# Fitting a minibinder to a coffee invertase inhibitor

An isoleucine sits on a helix of the Coffea invertase inhibitor, offering a branched, water-avoiding side chain amid many polar ones. Our 66-residue minibinder lays two helices across this site. Every structure and outcome here comes from computer prediction, with nothing measured.

Target: MELSWSHRSSYFPLLLFFLAFLGYYSSCGEATQDLIERVCSKSKDPSFCTKALESDPRSRTANLAGLCQISIDLSTTNAKSTQALVTSLGKKATDKISKEIYNTCLENYTNSISVLGDCTKRLQAGDYAGVNIKASAAQTEVDTCDECFKERKLPEPPTLTNACQKEQKLCNIILVTANMLQGN

Starting binder: MSGVLSDDELNEELEGLAEEAIRGRRRRRRRRGRRRSRRDDREDRELYRRMLEKMKKRAREYRNQY

Here is the predicted structure of the unmutated complex.
């Protein structure tokens, strides 16, 4: 009788406390991963969004503003890489119409990089609507490059089409995070 | 609903961005030594209109998803 009572009284409260403690830490970890999933479920391409954000080690501990900054940084890096691609394609082009398109695309990616830099300033100032506006402008600049090929009925190089699609998806993450920061 | 821009405020911001993009294009043309022409002006006005239309469409899409 005494052995049964002592064991139950001594270990049962400690076990419940230990299990509650483990549940608390699991919830904190789940909340961090839940944030990335919540952001990316609102994006146009959730699997791309998850891979993109997780490619940056800062995402493991980022809050919502941190995820927004990561997406701005990823977008800026890809826009600069695409600007270099456009420069290379323009040097290889031999006809006047193609050279005009690549010059226009170079202007578009120059403008996109500029407004993405403005996204960082707006984010740091807590102007989340301004972040959305600037990221929308960046996407529209990138679209304008693709439309130039369509308007002239010329094929766009697949490498540039793919880079544009990647840029659109990265900027979309900026829009999602900035909108969530506004309480939406 | 704090933090949500009115349609008029959003439109003003987007118009400013499209205007700045056009000014940037004109500045870069001048640095390349190109003189301003009526064809360039017409193309710039059309680009402004198309850019603004697309920006407004994107802004509506994100507002409507909530």
């Amino acid at each position: 009788m005494e052995l049964s009572w002592s064991h139950r009284s001594s270990y049962f409260p400690l076990l419940l406390f230990f299990l509650a403690f483990l549940g608390y830490y699991s919830s904190c970890g789940e909340a961090t991963q839940d944030l990335i999933e919540r952001v990316c479920s609102k994006s146009k391409d959730p699997s791309f969004c998850t891979k993109a954000l997780e490619s940056d080690p800062r995402s493991r501990t980022a809050n919502l503003a941190g995820l927004c900054q990561i997406s701005i940084d990823l977008s800026t890096t890809n826009a600069k890489s695409t600007q270099a691609l456009v420069t290379s394609l323009g040097k290889k082009a031999t006809d006047k119409i193609s050279k005009e398109i690549y010059n226009t695309c170079l202007e578009n990616y120059t403008n996109s990089i500029s407004v993405l830099g403005d996204c960082t300033k707006r984010l740091q100032a807590g102007d989340y609507a301004g972040v959305n506006i600037k990221a929308s402008a960046a996407q529209t600049e990138v679209d304008t490059c693709d439309e130039c090929f369509k308007e002239r009925k010329l094929p766009e190089p697949p490498t540039l089409t793919n880079a544009c699609q990647k840029e659109q998806k990265l900027c979309n993450i900026i829009l999602v995070t900035a909108n969530m920061l506004q309480g939406n | 609903m704090s933090g949500v821009l009115s349609d008029d405020e959003l439109n003003e911001e987007l118009e400013g961005l499209a205007e700045e993009a056009i000014r940037g294009r004109r500045r870069r043309r001048r640095r390349r030594g190109r003189r301003r022409s009526r064809r360039d002006d017409r193309e710039d006005r059309e680009l402004y209109r198309r850019m603004l239309e697309k920006m407004k469409k994107r802004a509506r899409e994100y507002r409507n998803q909530y």

That isoleucine is target I133, and binder L10, E13, L14 and L17 gather around it. Each mutant carries one or two replacements in the binder and is compared with the working design, the best so far.

## Helix 1 and the isoleucine

Problem: E13 rests against target I133, while A21 only grazes target N111 and E141. Does E13R/A21M improve predicted binding?

Solution: Yes, and it becomes the working design. R13 keeps the I133 contact and forms a salt bridge with target D127, while M21 reaches target A137 and E141. A complementary charge and a better-filled gap could both help, and we cannot divide the credit.

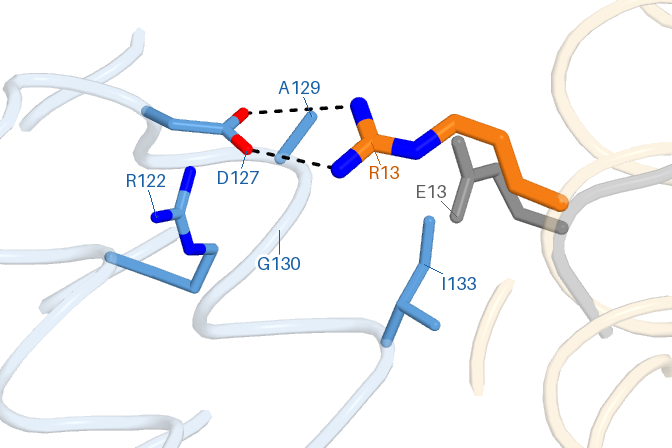
E13R near target D127 and I133, with the old side chain gray, the new one orange and target residues blue. The close-ups each come from a single predicted structure, whose polar contacts are dashed; a bond that most other predictions lack is treated as absent in the text.

Problem: R13 touches target D127 and I133, and L17 lies against target I133, K134 and A137. Is R13F/L17I likely to strengthen binding?

Solution: No, it probably weakens it. Both new residues touch only I133, and the binder shifts, pulling L5, L10 and L14 off their target contacts. Hydrophobicity alone seems insufficient here, perhaps because the ring or the differently branched isoleucine fits poorly.

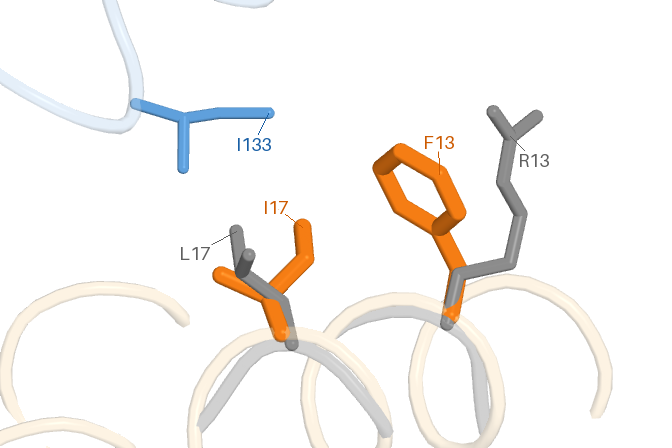
R13F/L17I beside target I133, with the old binder laid onto the new pose.

## Helix 2 and the tail

Problem: R58 touches target S136 and hydrogen bonds to Q139 and T140. Y62 hydrogen bonds to target N172 and lies on L175, V176 and N179. Does R58I/Y62R leave predicted binding intact?

Solution: No, it impairs it. I58 retains only S136, and R62 merely brushes target N132 and N179. Isoleucine has no polar tip and arginine has no ring, so lost hydrogen bonds and lost packing are both plausible causes.

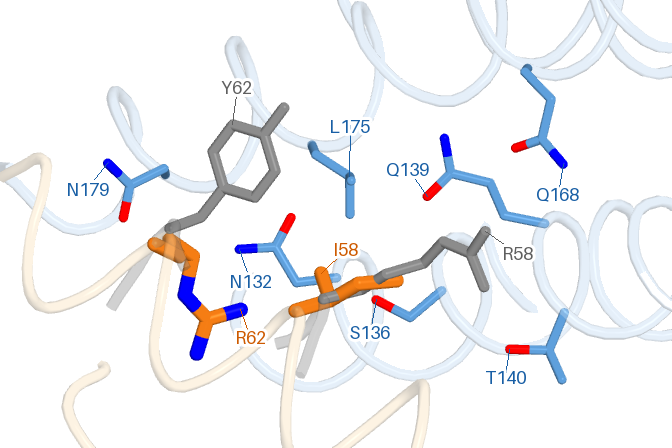
R58I/Y62R among target S136, Q139, T140, L175 and N179.

Problem: R63 makes only faint contact with target N179. With R63Q, would you expect a stronger or weaker binder?

Solution: Neither; it is comparable to before, and we keep R63. Q63 skims target N132, N179, Q182 and N184, with small gains and losses elsewhere. This loosely placed residue apparently does not need its charge.

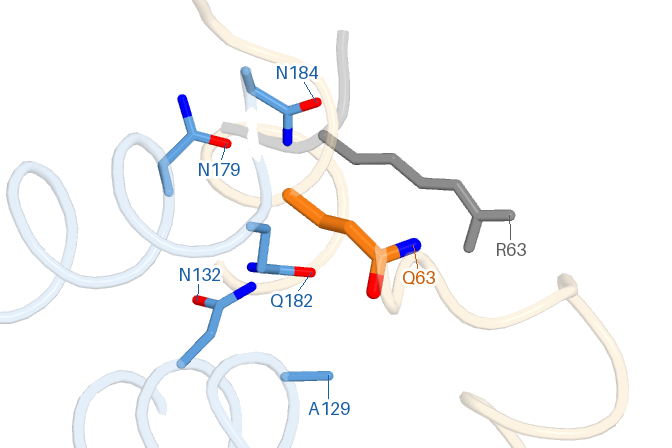
R63Q near target N132, N179, Q182 and N184.

## The central face of both helices

Problem: R13 pairs with target D127 and leans on I133. Does R13W weaken or strengthen the predicted grip?

Solution: It weakens it greatly, and no reliable bound arrangement emerges. Tryptophan cannot form the salt bridge, and its rigid double ring may be hard to accommodate beside I133.

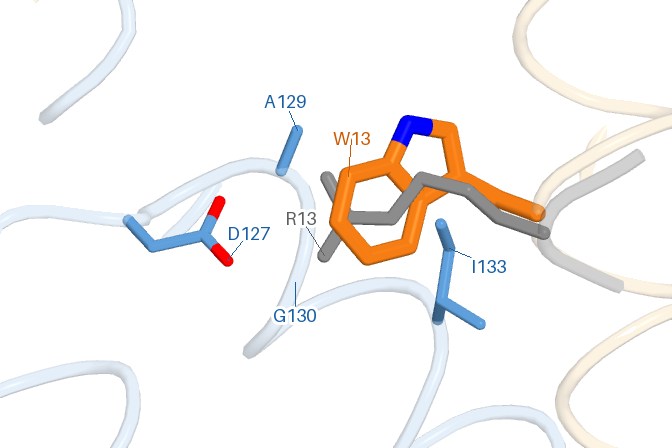
R13W with target D127, A129, G130 and I133.

Problem: M55 nestles against target A137 and T140. True or false: with M55K, the binder is predicted to bind less well than the working design.

Solution: True. K55 turns to target N132 and S136 and hydrogen bonds to both. The binder shifts, separating R13 from target I133 and K54 from target T140. The methyl groups of A137 and T140 probably suit an uncharged chain, and the new hydrogen bonds do not appear to compensate.

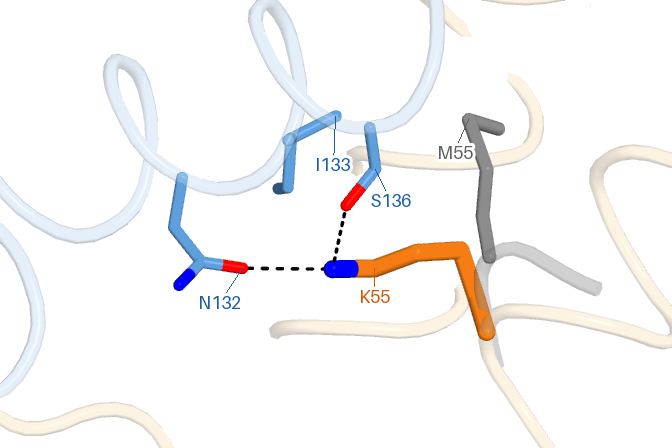
M55K near target N132, I133 and S136, with the old binder overlaid on the new pose.

Problem: M21 covers target A137 and E141, while L47 just brushes target T144. Does M21W/L47T represent an improvement in predicted binding?

Solution: No, a regression. W21 hydrogen bonds to E141 but leaves A137, and T47 has no lasting contact. The R50 salt bridge to target E151 and the Y62 hydrogen bond to target N172 also disappear. The bulky ring may fit badly, or threonine, a poor helix former, may unsettle helix 2.

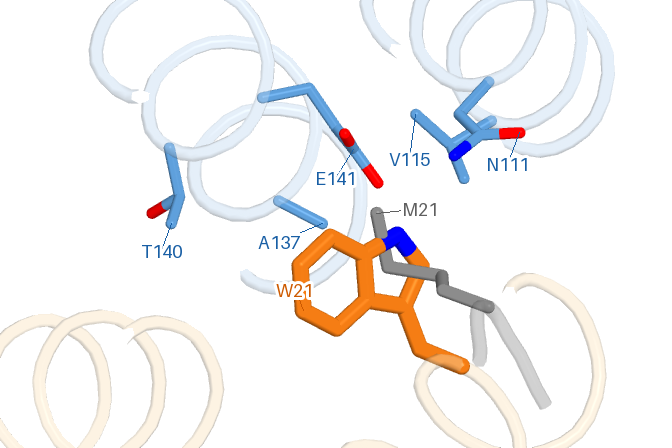
M21W near target A137, T140 and E141.

Problem: R13 contacts target D127 and I133, and L17 spans target I133, K134 and A137. Is R13Q/L17V likely to strengthen binding?

Solution: No, it is probably neutral, and the working design stays. Q13 still lies on I133, while V17 keeps only K134. The D127 salt bridge therefore looks dispensable, at least in this combination. Glutamine, like arginine, offers a flexible stalk that may fit where rings struggle.

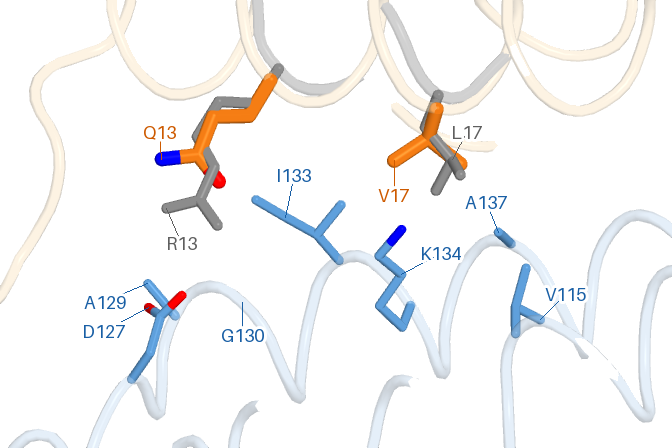
R13Q/L17V with target D127, I133, K134 and A137.

## The charged edges

Problem: R28 lies along target E107, forms a salt bridge with it and hydrogen bonds to target N111. Does R28Y leave predicted binding intact?

Solution: No, it impairs it, and the binder's placement becomes uncertain. Tyrosine removes a positive charge beside an acid, but without a dependable structure we cannot tell whether that is the cause.

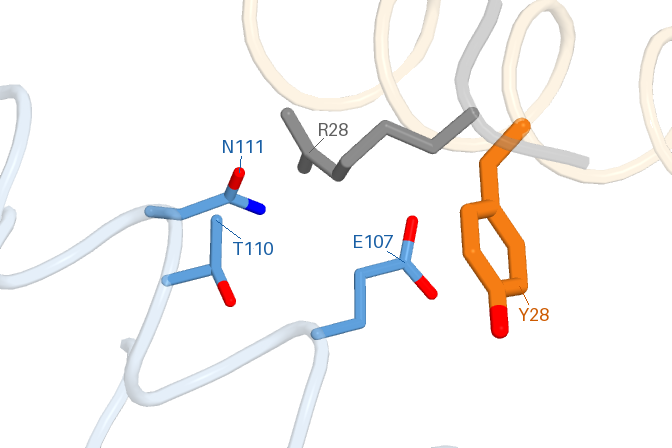
R28Y beside target E107, T110 and N111.

Problem: R13 touches target I133 and pairs with D127, while R32 pairs with target E107. Would R13N/R32H give a stronger or weaker predicted binder?

Solution: Much weaker, with no trustworthy pose. Both salt bridges lose their arginine. Since glutamine was tolerated at 13, charge there is unlikely to be the whole story. Asparagine's shorter reach and lower helix preference could matter, as could the histidine at 32.

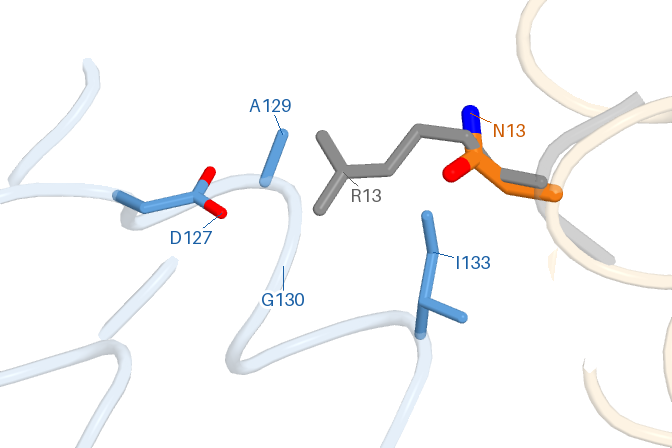
R13N near target D127, G130 and I133.

Problem: R25 hovers by target T104, E107, N108 and N111, and E61 forms a salt bridge with target K44. Does R25H/E61Y weaken or strengthen the modelled grip?

Solution: It weakens it. H25 only grazes E107, and Y61 finds no consistent partner. Losing the charge pair with K44 is the simplest explanation, although the histidine may contribute.

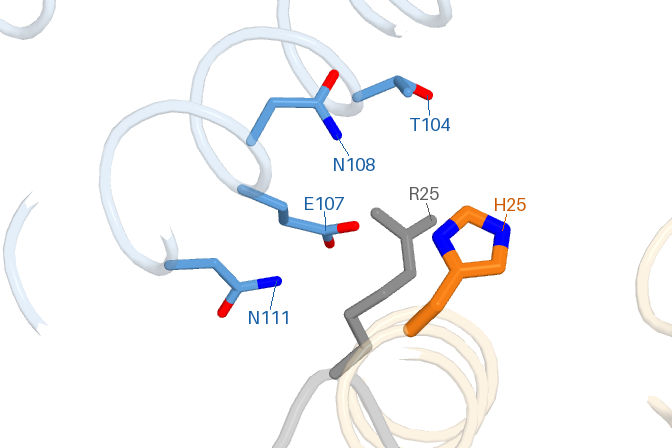
R25H with target T104, E107, N108 and N111.

Problem: L14 presses against target I133, and R50 pairs with target E151. True or false: L14F/R50E is expected to bind less well than the working design.

Solution: True, and the model cannot place it with confidence. Phenylalanine may crowd I133, while glutamate puts a negative charge where the target is already acidic. Either could be responsible.

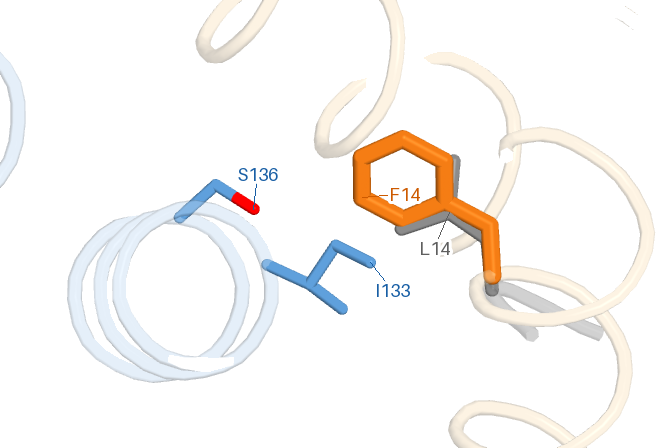
L14F beside target I133 and S136.

Problem: K54 lies on target T140 and pairs with D143. R58 touches target S136 and hydrogen bonds to Q139 and T140. Does K54M/R58W improve predicted binding?

Solution: No, it is a regression, with no dependable bound structure. Two positive side chains become largely hydrophobic ones over a polar, acidic surface, which probably leaves target groups without partners. Both mutants lacking R58 fare worse, though neither tests it alone.

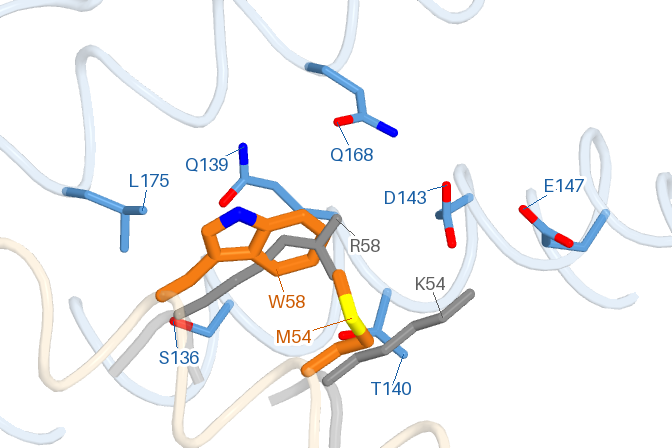
K54M/R58W near target Q139, T140, D143 and E147.

Problem: R25 has only glancing contacts with target T104, E107, N108 and N111. Is R25K likely to strengthen binding?

Solution: Yes, by a large predicted margin, and it joins the working design. Yet K25 holds no steady contact with the target. The backbone of A59 gains a hydrogen bond to target N132, while L17 leaves target K134 and R28 loses its hydrogen bond to target N111. Slimmer lysine may let the binder settle differently, but the contacts do not explain so large a gain.

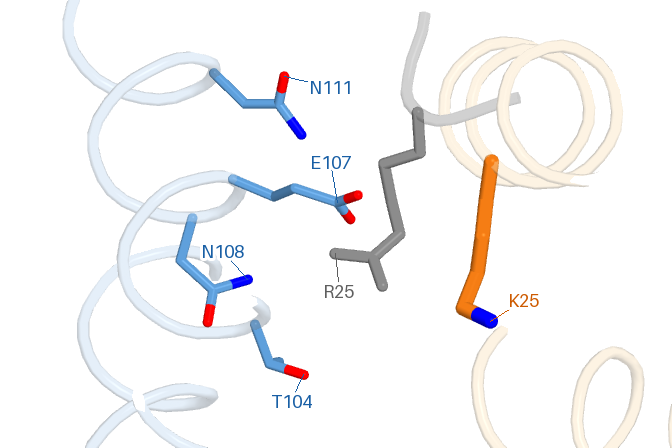
R25K near target T104, E107, N108 and N111.

## Along helix 1 and the end loops

Problem: M21 sits against target A137 and E141. Does M21G leave predicted binding intact?

Solution: No, it impairs it severely, and no convincing pose is found. Glycine removes the side chain and makes a helix more flexible. The starting design docked with alanine here, so loosening helix 1 may matter alongside the lost packing.

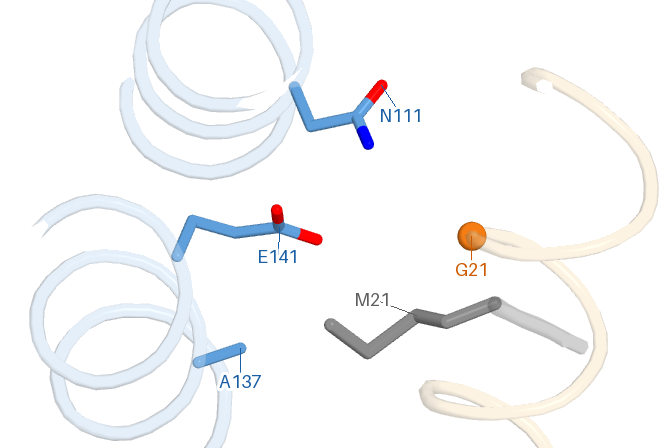
M21G with target N111, A137 and E141.

Problem: V4 rests on target Q182, and R63 lightly touches target N179 and N184. With V4T/R63H, would you expect a stronger or weaker binder?

Solution: Much weaker. T4 barely reaches Q182, and H63 skims target N132 and Q182. The contact changes that accompanied R25K reverse, including loss of the A59 hydrogen bond to N132. That hints at a preferred seating of the binder, though these small changes hardly account for the size of the drop.

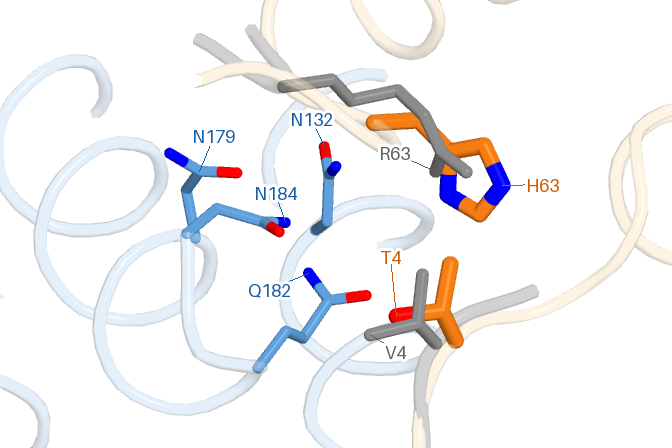
V4T/R63H near target N132, N179, Q182 and N184.

Problem: R28 lies along target E107 and forms a salt bridge with it, while E53 has no regular target contact. Does R28F/E53A weaken or strengthen the predicted grip?

Solution: It strengthens it, and both replacements are kept. F28 stays against E107, and A53 remains out of contact. R32 loses its salt bridge to E107, but K25 gains one to target E141. The ring may pack on the glutamate's carbon chain, and alanine may steady helix 2. Tyrosine at 28 fared worse, but it has an extra hydroxyl and was tested without K25 or A53, so we cannot credit phenylalanine alone.

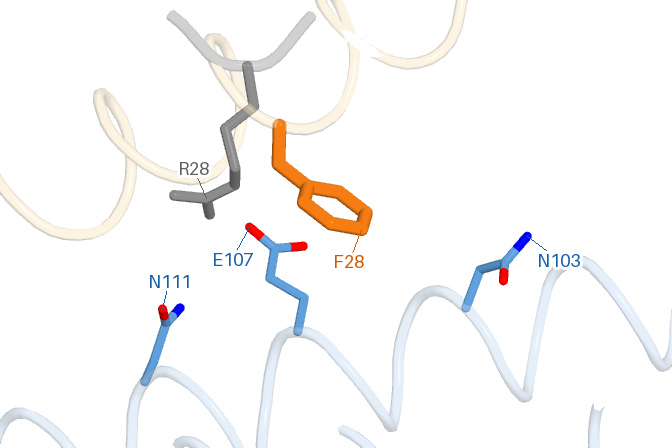
R28F beside target N103, E107 and N111.

## The whole interface

The best design overall carries E13R/A21M/R25K/R28F/E53A. It is predicted to bind far better than the start, with a confidently modelled interface.

Final binder: MSGVLSDDELNERLEGLAEEMIRGKRRFRRRRGRRRSRRDDREDRELYRRMLAKMKKRAREYRNQY

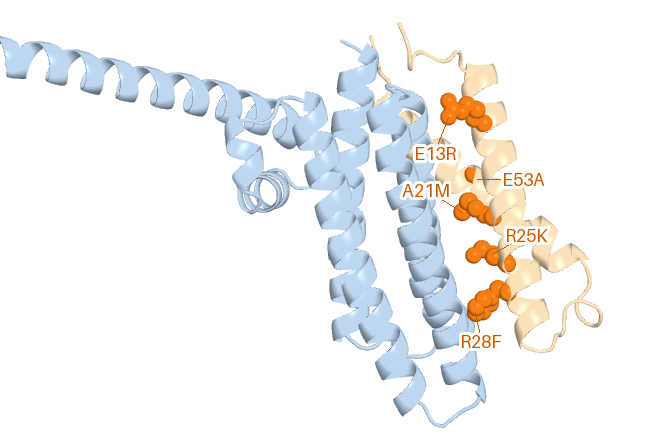
The final complex, with the target pale blue, the binder pale orange and side chains that differ from the start as orange spheres.

The predictions favor a nonpolar center built from chains rather than rings. Binder L10, L14 and L17 surround target I133, joined at 13 by a flexible polar residue, with arginine also reaching target D127. Methionines at 21, 51 and 55 cover target A137, T140 and E141.

Around that center, they favor complementary charges and hydrogen bonds. Binder R50, K54 and R58 face target D143, E147 and E151, binder E61 meets target K44, and binder Y62 joins target N172 and L175. Lysine is preferred at 25, and phenylalanine works at 28 alongside K25 and A53.

The clearest things to avoid, each predicted to hurt on its own, are tryptophan at 13, glycine at 21, lysine at 55 and, in the setting tested, tyrosine at 28. Paired replacements add a more tentative warning against stripping the charged and hydrogen-bonding groups from helix 2 and the tail.